The target is the ribonuclease VapC from Actinomycetes: MIVVGDTSGLVAAFNPADEEHSRARAVLQEAALTVLSPLVLLEIEHVTTRNINRDAAYAVNDWLLAQERGGRIAIAEVTAEVLRVARQVQRRYAALKLDLTDATNVALAERYETADILTLDRRDFRAVAPLTAHDAFRVLPDDF

The starting nanobody, numbered sequentially along its chain: EVQLVESGGGLVQAGGSLRLSCVASGINSDLEFMAWYRQPPGNERDWVATIYRERRAYADSVKGRFTVSRDNAKNTLYLQMNSLEPEDTATYYCWDLPRDIWGQGTLVTVSS

This is the structural model for those sequences.
């Protein structure tokens, strides 16, 4: 499966002290490819810096780039075209007040032809319809 | 099967030093991204130190006293612990982030 990685799910997968750690890691181990946007990468750095420190966040950044070279992770291109789709998602679901990162993940899910999202932010991805022909997102790890 | 085995724990007086080892076995292992955690008695596991390639990171409580290092030839991760305090008393675990595996732990007891 191809999975779009959201910040909360990836941070849990990389932090063994997180109560959701084992469940989030199971998603990464099952995925043939994990797709993350540069916006998610920035948010991972912010969260890891706050929860641990900056040096640990830099280690995570360097490791993620090495995984991209190995083909297990794709760091997606986020062009103006992708962002315009993300903005359409934000406008369509204005009541949810989706941030640009979440909306970009919806756009990337379409681009990679997947409905699988690794996230702990279940409410928003339950409420948003995929831009593909899928009926609903599979919100992982819950929907395993 | 990959296994991590910690060793080097024991009883030490405050101000003393210990060197912990974490040996990987069972595979052609690259210990590239590793961490040390510790679990004080009756508490949850706390992060201690991380190593990825040349980059090392330390919890504020151990910075300047603890040093993480790696010997690739021996598939061994080390934690040098200096100026030990009673608050450092814990079971110390190494963790392999890419493989998501733990060692069984080694007990460090720091007495007054």
């Amino acid at each position: 499966m191809i999975v779009v990685g959201d910040t909360s799910g990836l941070v849990a997968a990389f932090n063994p002290a997180d109560e959701e750690h084992s469940r989030a890691r199971a998603v990464l181990q099952e995925a043939a490819l994990t797709v993350l946007s540069p916006l998610v990468l920035l948010e991972i750095e912010h969260v890891t810096t706050r929860n641990i420190n900056r040096d640990a966040a830099y280690a995570v950044n360097d490791w993620l780039l090495a995984q991209e070279r190995g083909g297990r992770i794709a760091i997606a291109e986020v062009t103006a075209e992708v962002l315009r789709v993300a903005r359409q998602v934000q406008r369509r679901y204005a009541a949810l007040k989706l941030d640009l990162t979440d909306a970009t993940n919806v756009a990337l899910a379409e681009r990679y032809e997947t409905a699988d999202i690794l996230t702990l932010d279940r409410r928003d991805f339950r409420a948003v319809a995929p831009l593909t022909a899928h009926d609903a997102f599979r919100v992982l790890p819950d929907d395993f | 099967e990959v296994q991590l085995v910690e060793s080097g724990g024991g009883l030490v007086q405050a101000g003393g030093s210990l060197r912990l080892s974490c040996v990987a076995s069972g595979i052609n292992s690259d210990l590239e991204f590793m961490a040390w955690y510790r679990q004080p008695p009756g508490n949850e596991r706390d992060w201690v130190a991380t190593i990825y390639r040349e980059r090392r990171a330390y919890a504020d409580s151990v910075k300047g006293r603890f040093t993480v290092s790696r010997d690739n030839a021996k598939n061994t991760l080390y934690l040098q612990m200096n100026s030990l305090e009673p608050e450092d008393t814990a079971t110390y675990y190494c963790w392999d982030l890419p493989r998501d595996i733990w060692g069984q732990g080694t007990l460090v007891t720091v007495s007054s």

All structures and effects on binding described here are computed, not measured.

Is the target predicted to be bound less tightly after Y52F, R55T and Y58W? In CDR2 of the starting nanobody, our template, Y52 lies against the target's A59, D62 and W63, R55 forms a salt bridge with target D62, and Y58 makes a backbone hydrogen bond to target N53. Yes, far less tightly. No reliable pose emerges, and the lost salt bridge is only one possible cause.

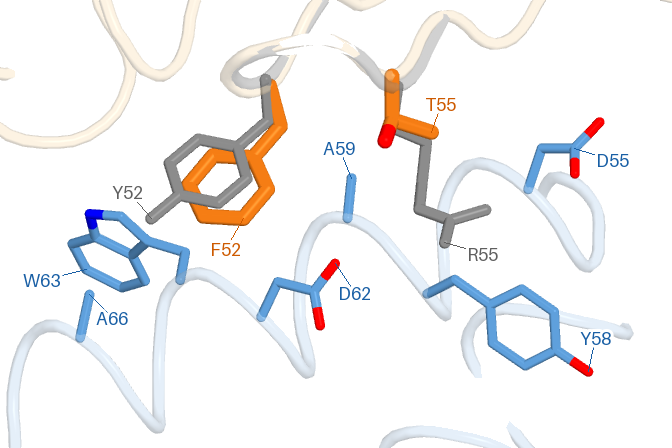
Y52F and R55T overlaid on the template's pose near target A59, D62 and W63, with old side chains gray, new ones orange and target residues blue. In every panel, a dashed line is a polar contact in that particular model; the text counts only contacts that most of the models share.

Do F33M, R55F and Y58W leave predicted affinity intact? F33, in CDR1, covers the target's A59, V60 and W63, while R55 and Y58 hold target D62 and N53. No, it drops sharply. The mutant cannot be placed with confidence. Methionine lacks a flat ring and phenylalanine cannot pair with an acid, so either could contribute.

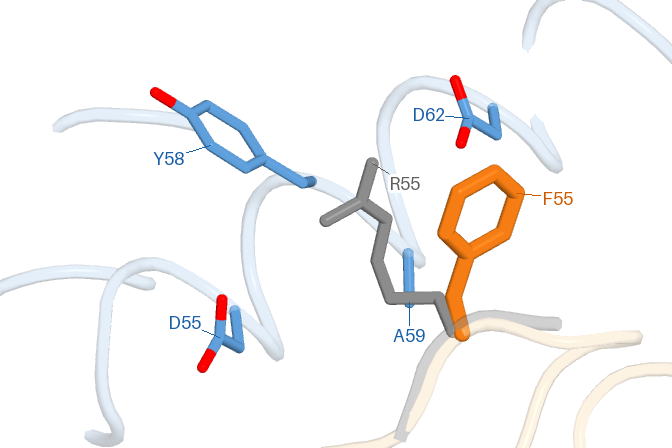
R55F overlaid on the template's pose near target Y58, A59 and D62.

Is the R55N, A57F, Y58V mutant expected to bind worse? Between R55 and Y58, the binder's small A57 rests on the target's D55 and A56. Yes, much worse. Its pose is uncertain, and with the salt bridge removed at the same time, the ring at 57 cannot be judged alone.

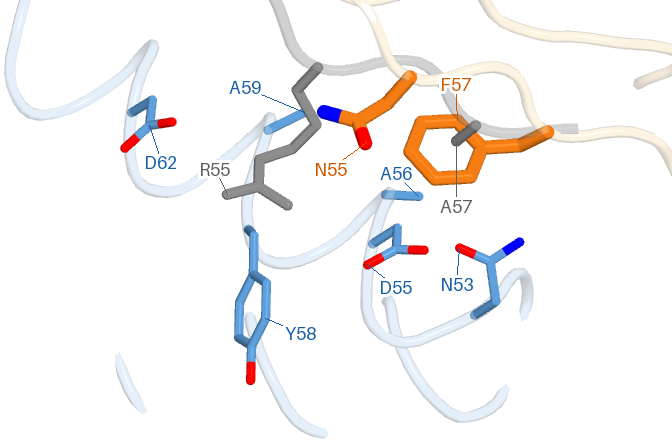
A57F and R55N near target D55, A56, Y58 and D62.

Will F33S, R53S and Y58R loosen the modelled grip? F33 covers the target's patch around W63, R53 only grazes target A66, and Y58 bonds to target N53. Yes, greatly. No convincing complex forms, perhaps because serine is too small and polar to cover that hydrophobic patch.

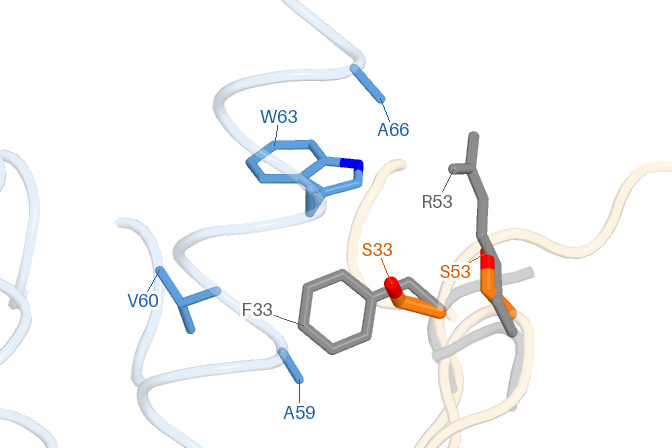
F33S and R53S overlaid on the template's pose near target V60, W63 and A66.

Does predicted affinity survive F33Y and L97D? Both original residues touch the target's W63, and L97, in CDR3, also bonds to target R25 through its backbone. No, it falls steeply. The pose is unreliable, so the contacts cannot say how either added polar group is received.

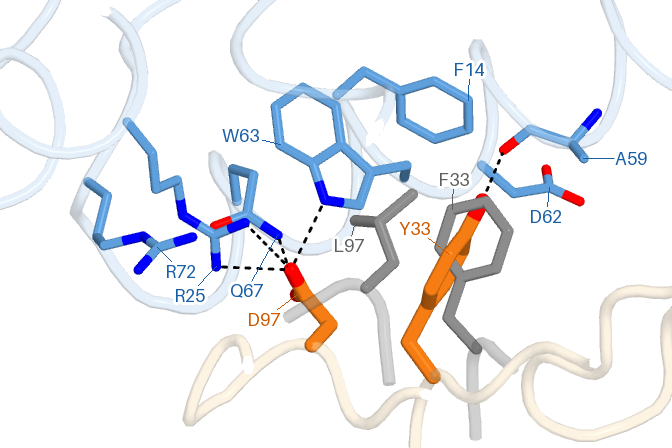
L97D and F33Y near target R25, A59 and W63.

Should we expect worse binding from E54G with A57T? The binder's E54 has no lasting contact, and A57 meets the target's D55 and A56. Yes, far worse. There is no dependable pose to inspect. Glycine might loosen CDR2, or branched threonine might fit poorly against the target's helix.

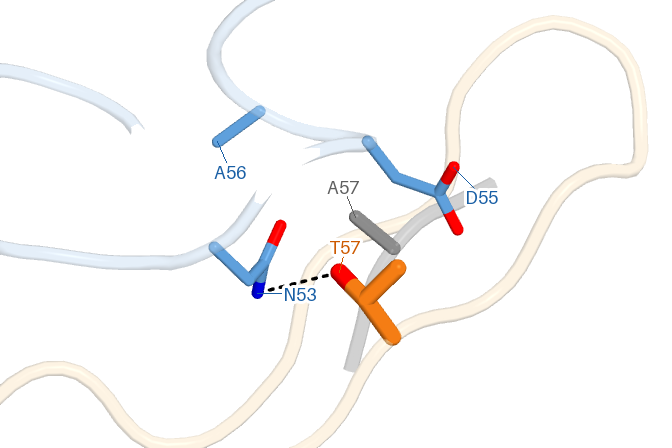
A57T near target N53, D55 and A56.

Is the target held less tightly in the model after F33L, R55V and R99Y? F33 lies on the target's A59, V60 and W63, R55 pairs with target D62, and R99 brushes target R25. Yes, much less tightly. The binder finds no clear placement. Leucine keeps position 33 hydrophobic, but that evidently is not enough in this combination.

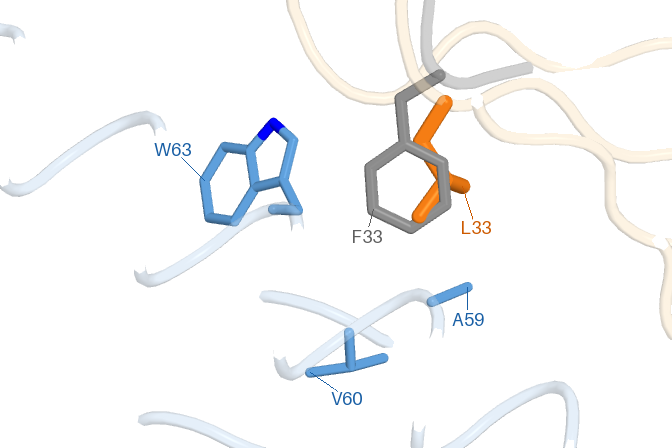
F33L near target A59, V60 and W63.

Do Y52F, W95F and L97Q preserve computed affinity? Y52 and L97 both reach the target's W63, while W95, in CDR3, rests against target P16. No, it drops a long way. The pose is unresolved. A smaller ring over the proline and a polar group beside the tryptophan may both weaken nonpolar contact.

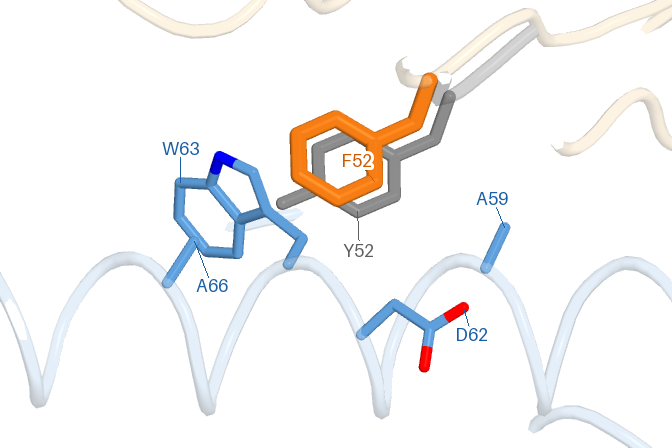
Y52F near target A59, D62, W63 and A66.

Is the L97F, P98I, D100Y mutant predicted to bind worse? In CDR3, L97 and P98 touch the target's W63 and make backbone bonds to its R25, and D100 hydrogen-bonds to its H21. Yes, far worse. No trustworthy pose results. Bulky, largely nonpolar side chains may be a poor match for the target's histidine and arginine.

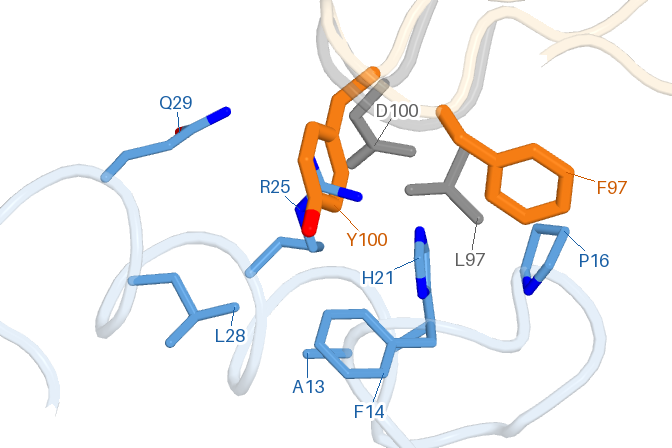
D100Y and L97F overlaid on the template's pose near target P16, H21 and R25.

Will F33W and W95S weaken predicted binding? F33 sits against the target's helix at A59, V60 and W63, and W95 against its loop at P16. Yes, severely. The complex is poorly defined. Tryptophan could crowd the helix, while serine would give up the ring-on-proline contact.

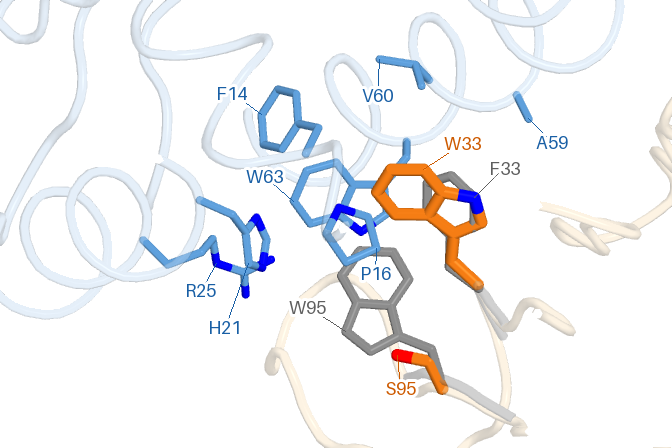
F33W and W95S overlaid on the template's pose near target P16, V60 and W63.

Is modelled affinity intact after F33D, Y58Q and P98Q? F33 and P98 both contact the target's W63, and the backbones of Y58 and P98 bond to target N53 and R25, respectively. No, it is much lower. The mutant has no settled pose, and the cost of burying a charge at 33 is a plausible contributor.

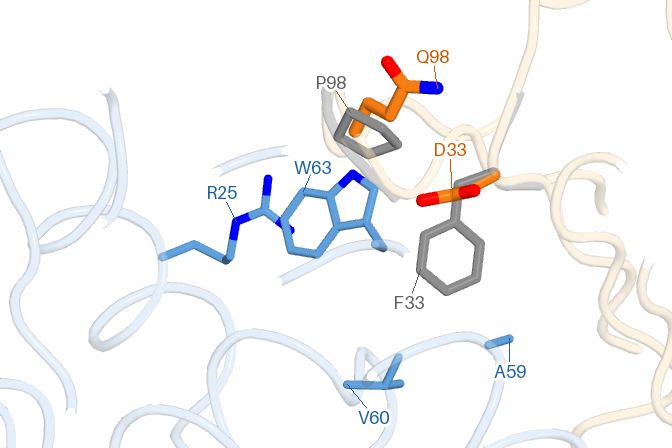
F33D and P98Q overlaid on the template's pose near target R25, V60 and W63.

Is the F33Y, A57Y, L97D mutant expected to bind worse? F33 and L97 flank the target's W63, L97's backbone bonds to target R25, and A57 touches target D55 and A56. No, better, and it becomes the template.

The pose shifts. Y57 stretches along the target's D55, Y58 and A59 and hydrogen-bonds to its D62. Y33 bonds to the backbone of target A59 while staying against W63, and D97 forms a salt bridge with target R25 and a hydrogen bond to W63. Elsewhere, the binder's Y37 gains target A17, and its W47 and Y58 gain target D55, while Y52 leaves target A59 and W63, and R55 leaves target Y58.

F33Y and L97D fared badly as a pair, so A57Y makes the difference in this background. Its long ring and hydroxyl probably anchor a pose in which the other two polar groups find partners.

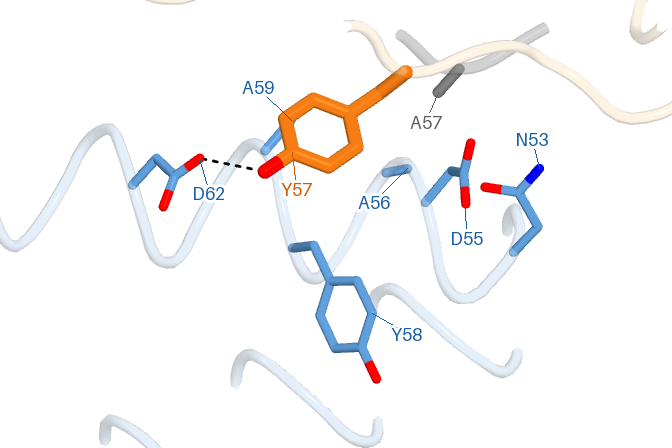
A57Y near target D55, Y58, A59 and D62.

Will L31M, R56K and P98E make predicted binding less tight? In the new template, L31 has no steady contact, R56 grazes the target's D55, and P98 bonds to target R25 through its backbone. No, tighter, and all three are carried forward. Neither M31 nor E98 holds the target steadily, and K56 still only grazes D55. The backbone bond to R25 now comes from D97, so removing the proline may let CDR3 settle differently, though no mutation is isolated.

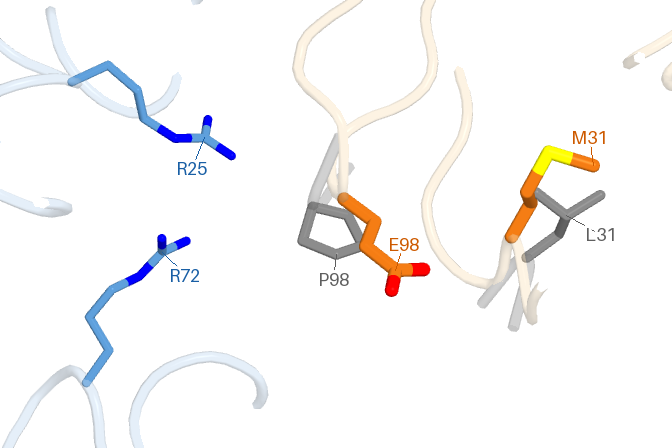
P98E and L31M, with target R25 and R72.

Do N28T and R99T leave computed affinity intact? Neither N28, in CDR1, nor R99, in CDR3, has a lasting contact with the target. In fact it increases, and this mutant becomes the template. The threonines also stay clear of the target, while the binder's Y52 gains contact with target A66. The contacts do little to explain the gain, which may be indirect.

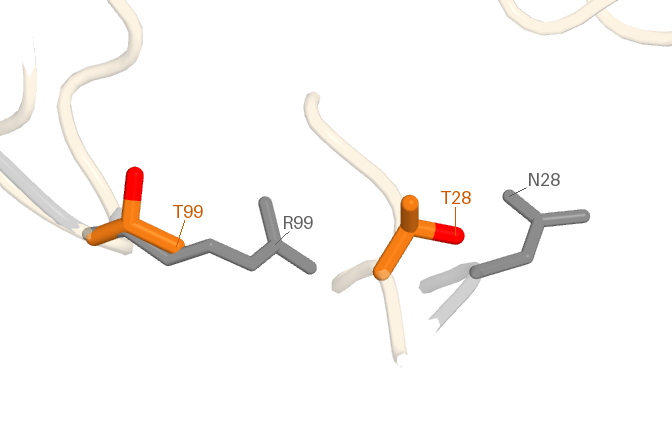
N28T and R99T, with no target residue close enough to be drawn.

Is the Y58A, A59N mutant predicted to bind worse? The binder's Y58 makes backbone bonds to the target's N53 and D55, and the binder's A59 just brushes target N53. Yes, worse, so the template stays. Both backbone bonds survive with alanine, and the new asparagine only skims target I52 and N53. The contacts leave the loss unexplained, although the tyrosine ring might help support CDR2.

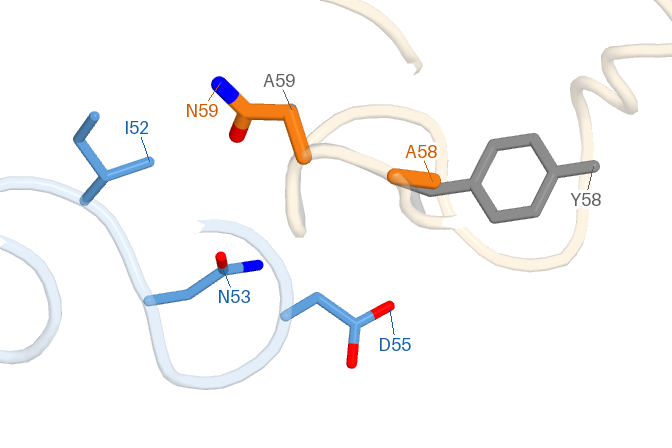
Y58A and A59N near target I52, N53 and D55.

Will the target be bound less tightly in the model after Y52L, Y58N and D100E? Y52 lies against the target's D62 and A66, Y58 bonds to its N53 and D55, and D100 contacts its H21 and R25. Yes, far less tightly. L52 touches target D62 and W63, N58 keeps the backbone bonds, and E100 keeps the hydrogen bond to H21 and adds a salt bridge with R25. However, Y33 loses its bond to target A59, T50 loses contact with that residue, and R55 no longer lies against target D62. A looser fit along this helix probably outweighs the new charge pair.

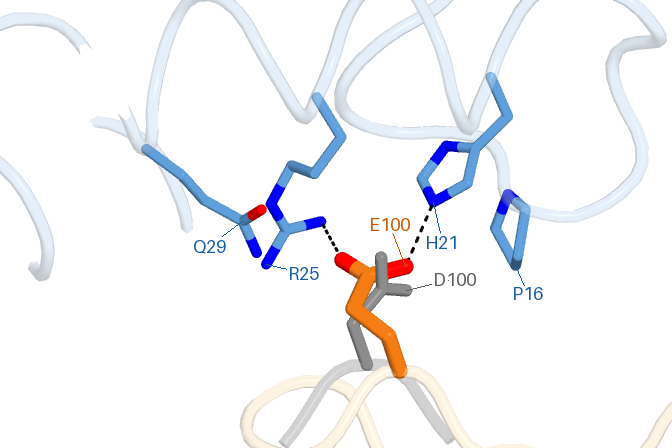
D100E near target H21 and R25.

Does predicted affinity withstand Y33F, R53K and Y57T? Y33 bonds to the backbone of the target's A59, R53 sits near the like-charged target R69, and Y57 spans the target's helix from D55 to D62. No, it drops sharply. No credible pose remains. Two hydrogen bonds and the ring at 57 are likely losses, and lysine keeps the positive charge near R69.

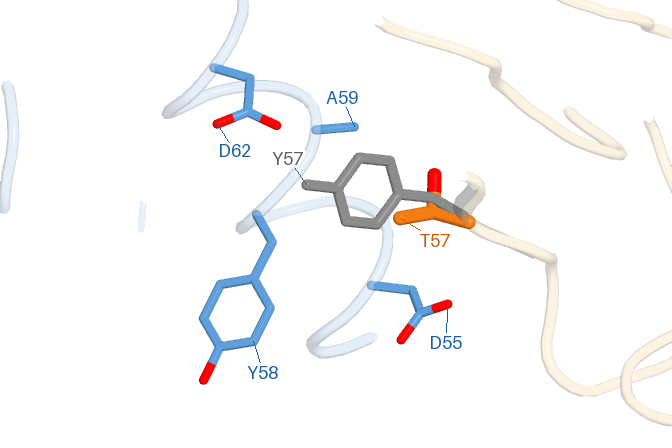
Y57T overlaid on the template's pose near target D55, Y58, A59 and D62.

Is the Y33D, W95F mutant expected to bind worse? Y33 contacts the target's A59 and W63, and W95 its P16. Yes, far worse. The placement is uncertain. Aspartate is short and charged where a ring lay against W63, and phenylalanine offers P16 less surface, so either may matter.

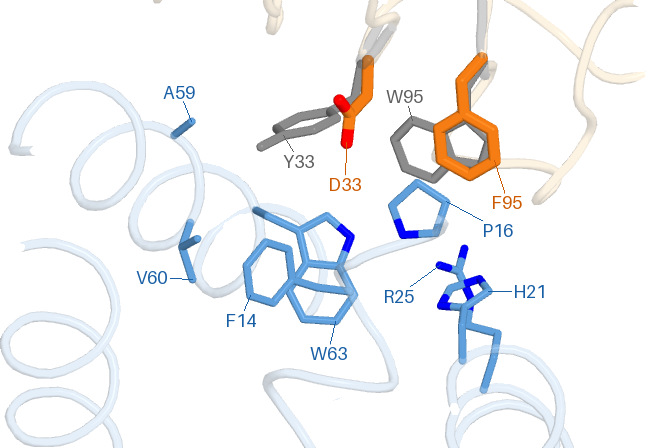
Y33D and W95F overlaid on the template's pose near target P16, A59 and W63.

The best design carries N28T, L31M, F33Y, R56K, A57Y, L97D, P98E and R99T. It has a confidently modelled interface and is predicted to bind far better than the starting nanobody.

Its sequence is: EVQLVESGGGLVQAGGSLRLSCVASGITSDMEYMAWYRQPPGNERDWVATIYRERKYYADSVKGRFTVSRDNAKNTLYLQMNSLEPEDTATYYCWDDETDIWGQGTLVTVSS

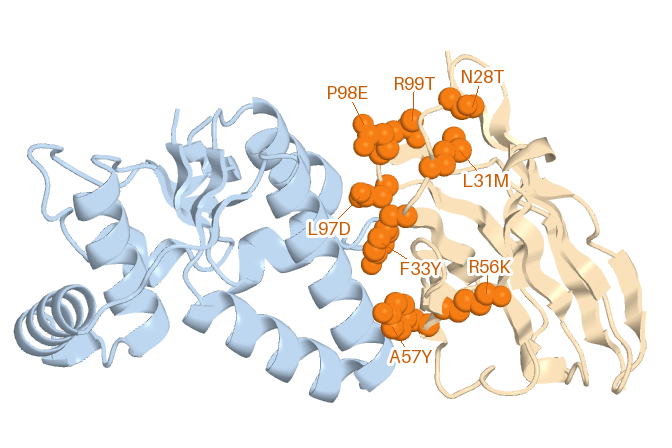
The final complex, with the target pale blue, the binder pale orange and the side chains that differ from the start as orange spheres.

What does this target want from a binder? Along its helix from D55 to A66, the predictions favor aromatic rings that can also make hydrogen bonds. Tyrosine at binder position 57 has the clearest support, lying along the helix and reaching target D62. It works alongside Y33, which meets target A59 and W63, with Y52 against the helix and R55 pairing with target D62.

At the target's H21 and R25, the predictions favor acidic partners at binder positions 97 and 100, though D97 appears in an improved design only together with Y57. The target's P16 is covered by the binder's aromatic Y37, W95 and W102. Near the target's I52, N53 and D55, the binder's W47 supplies nonpolar contact, its Y58 backbone and D60 supply hydrogen bonds, and its K63 adds a salt bridge to D55. Of these contacts, those from the framework were never tested by mutation.

The predictions argue against giving up the rings at binder positions 33, 52, 57, 58 and 95, or the arginine at 55. Every mutant that does so fares worse, although each carries other mutations too. They also caution against counting on an extra salt bridge when the fit along the target's helix loosens.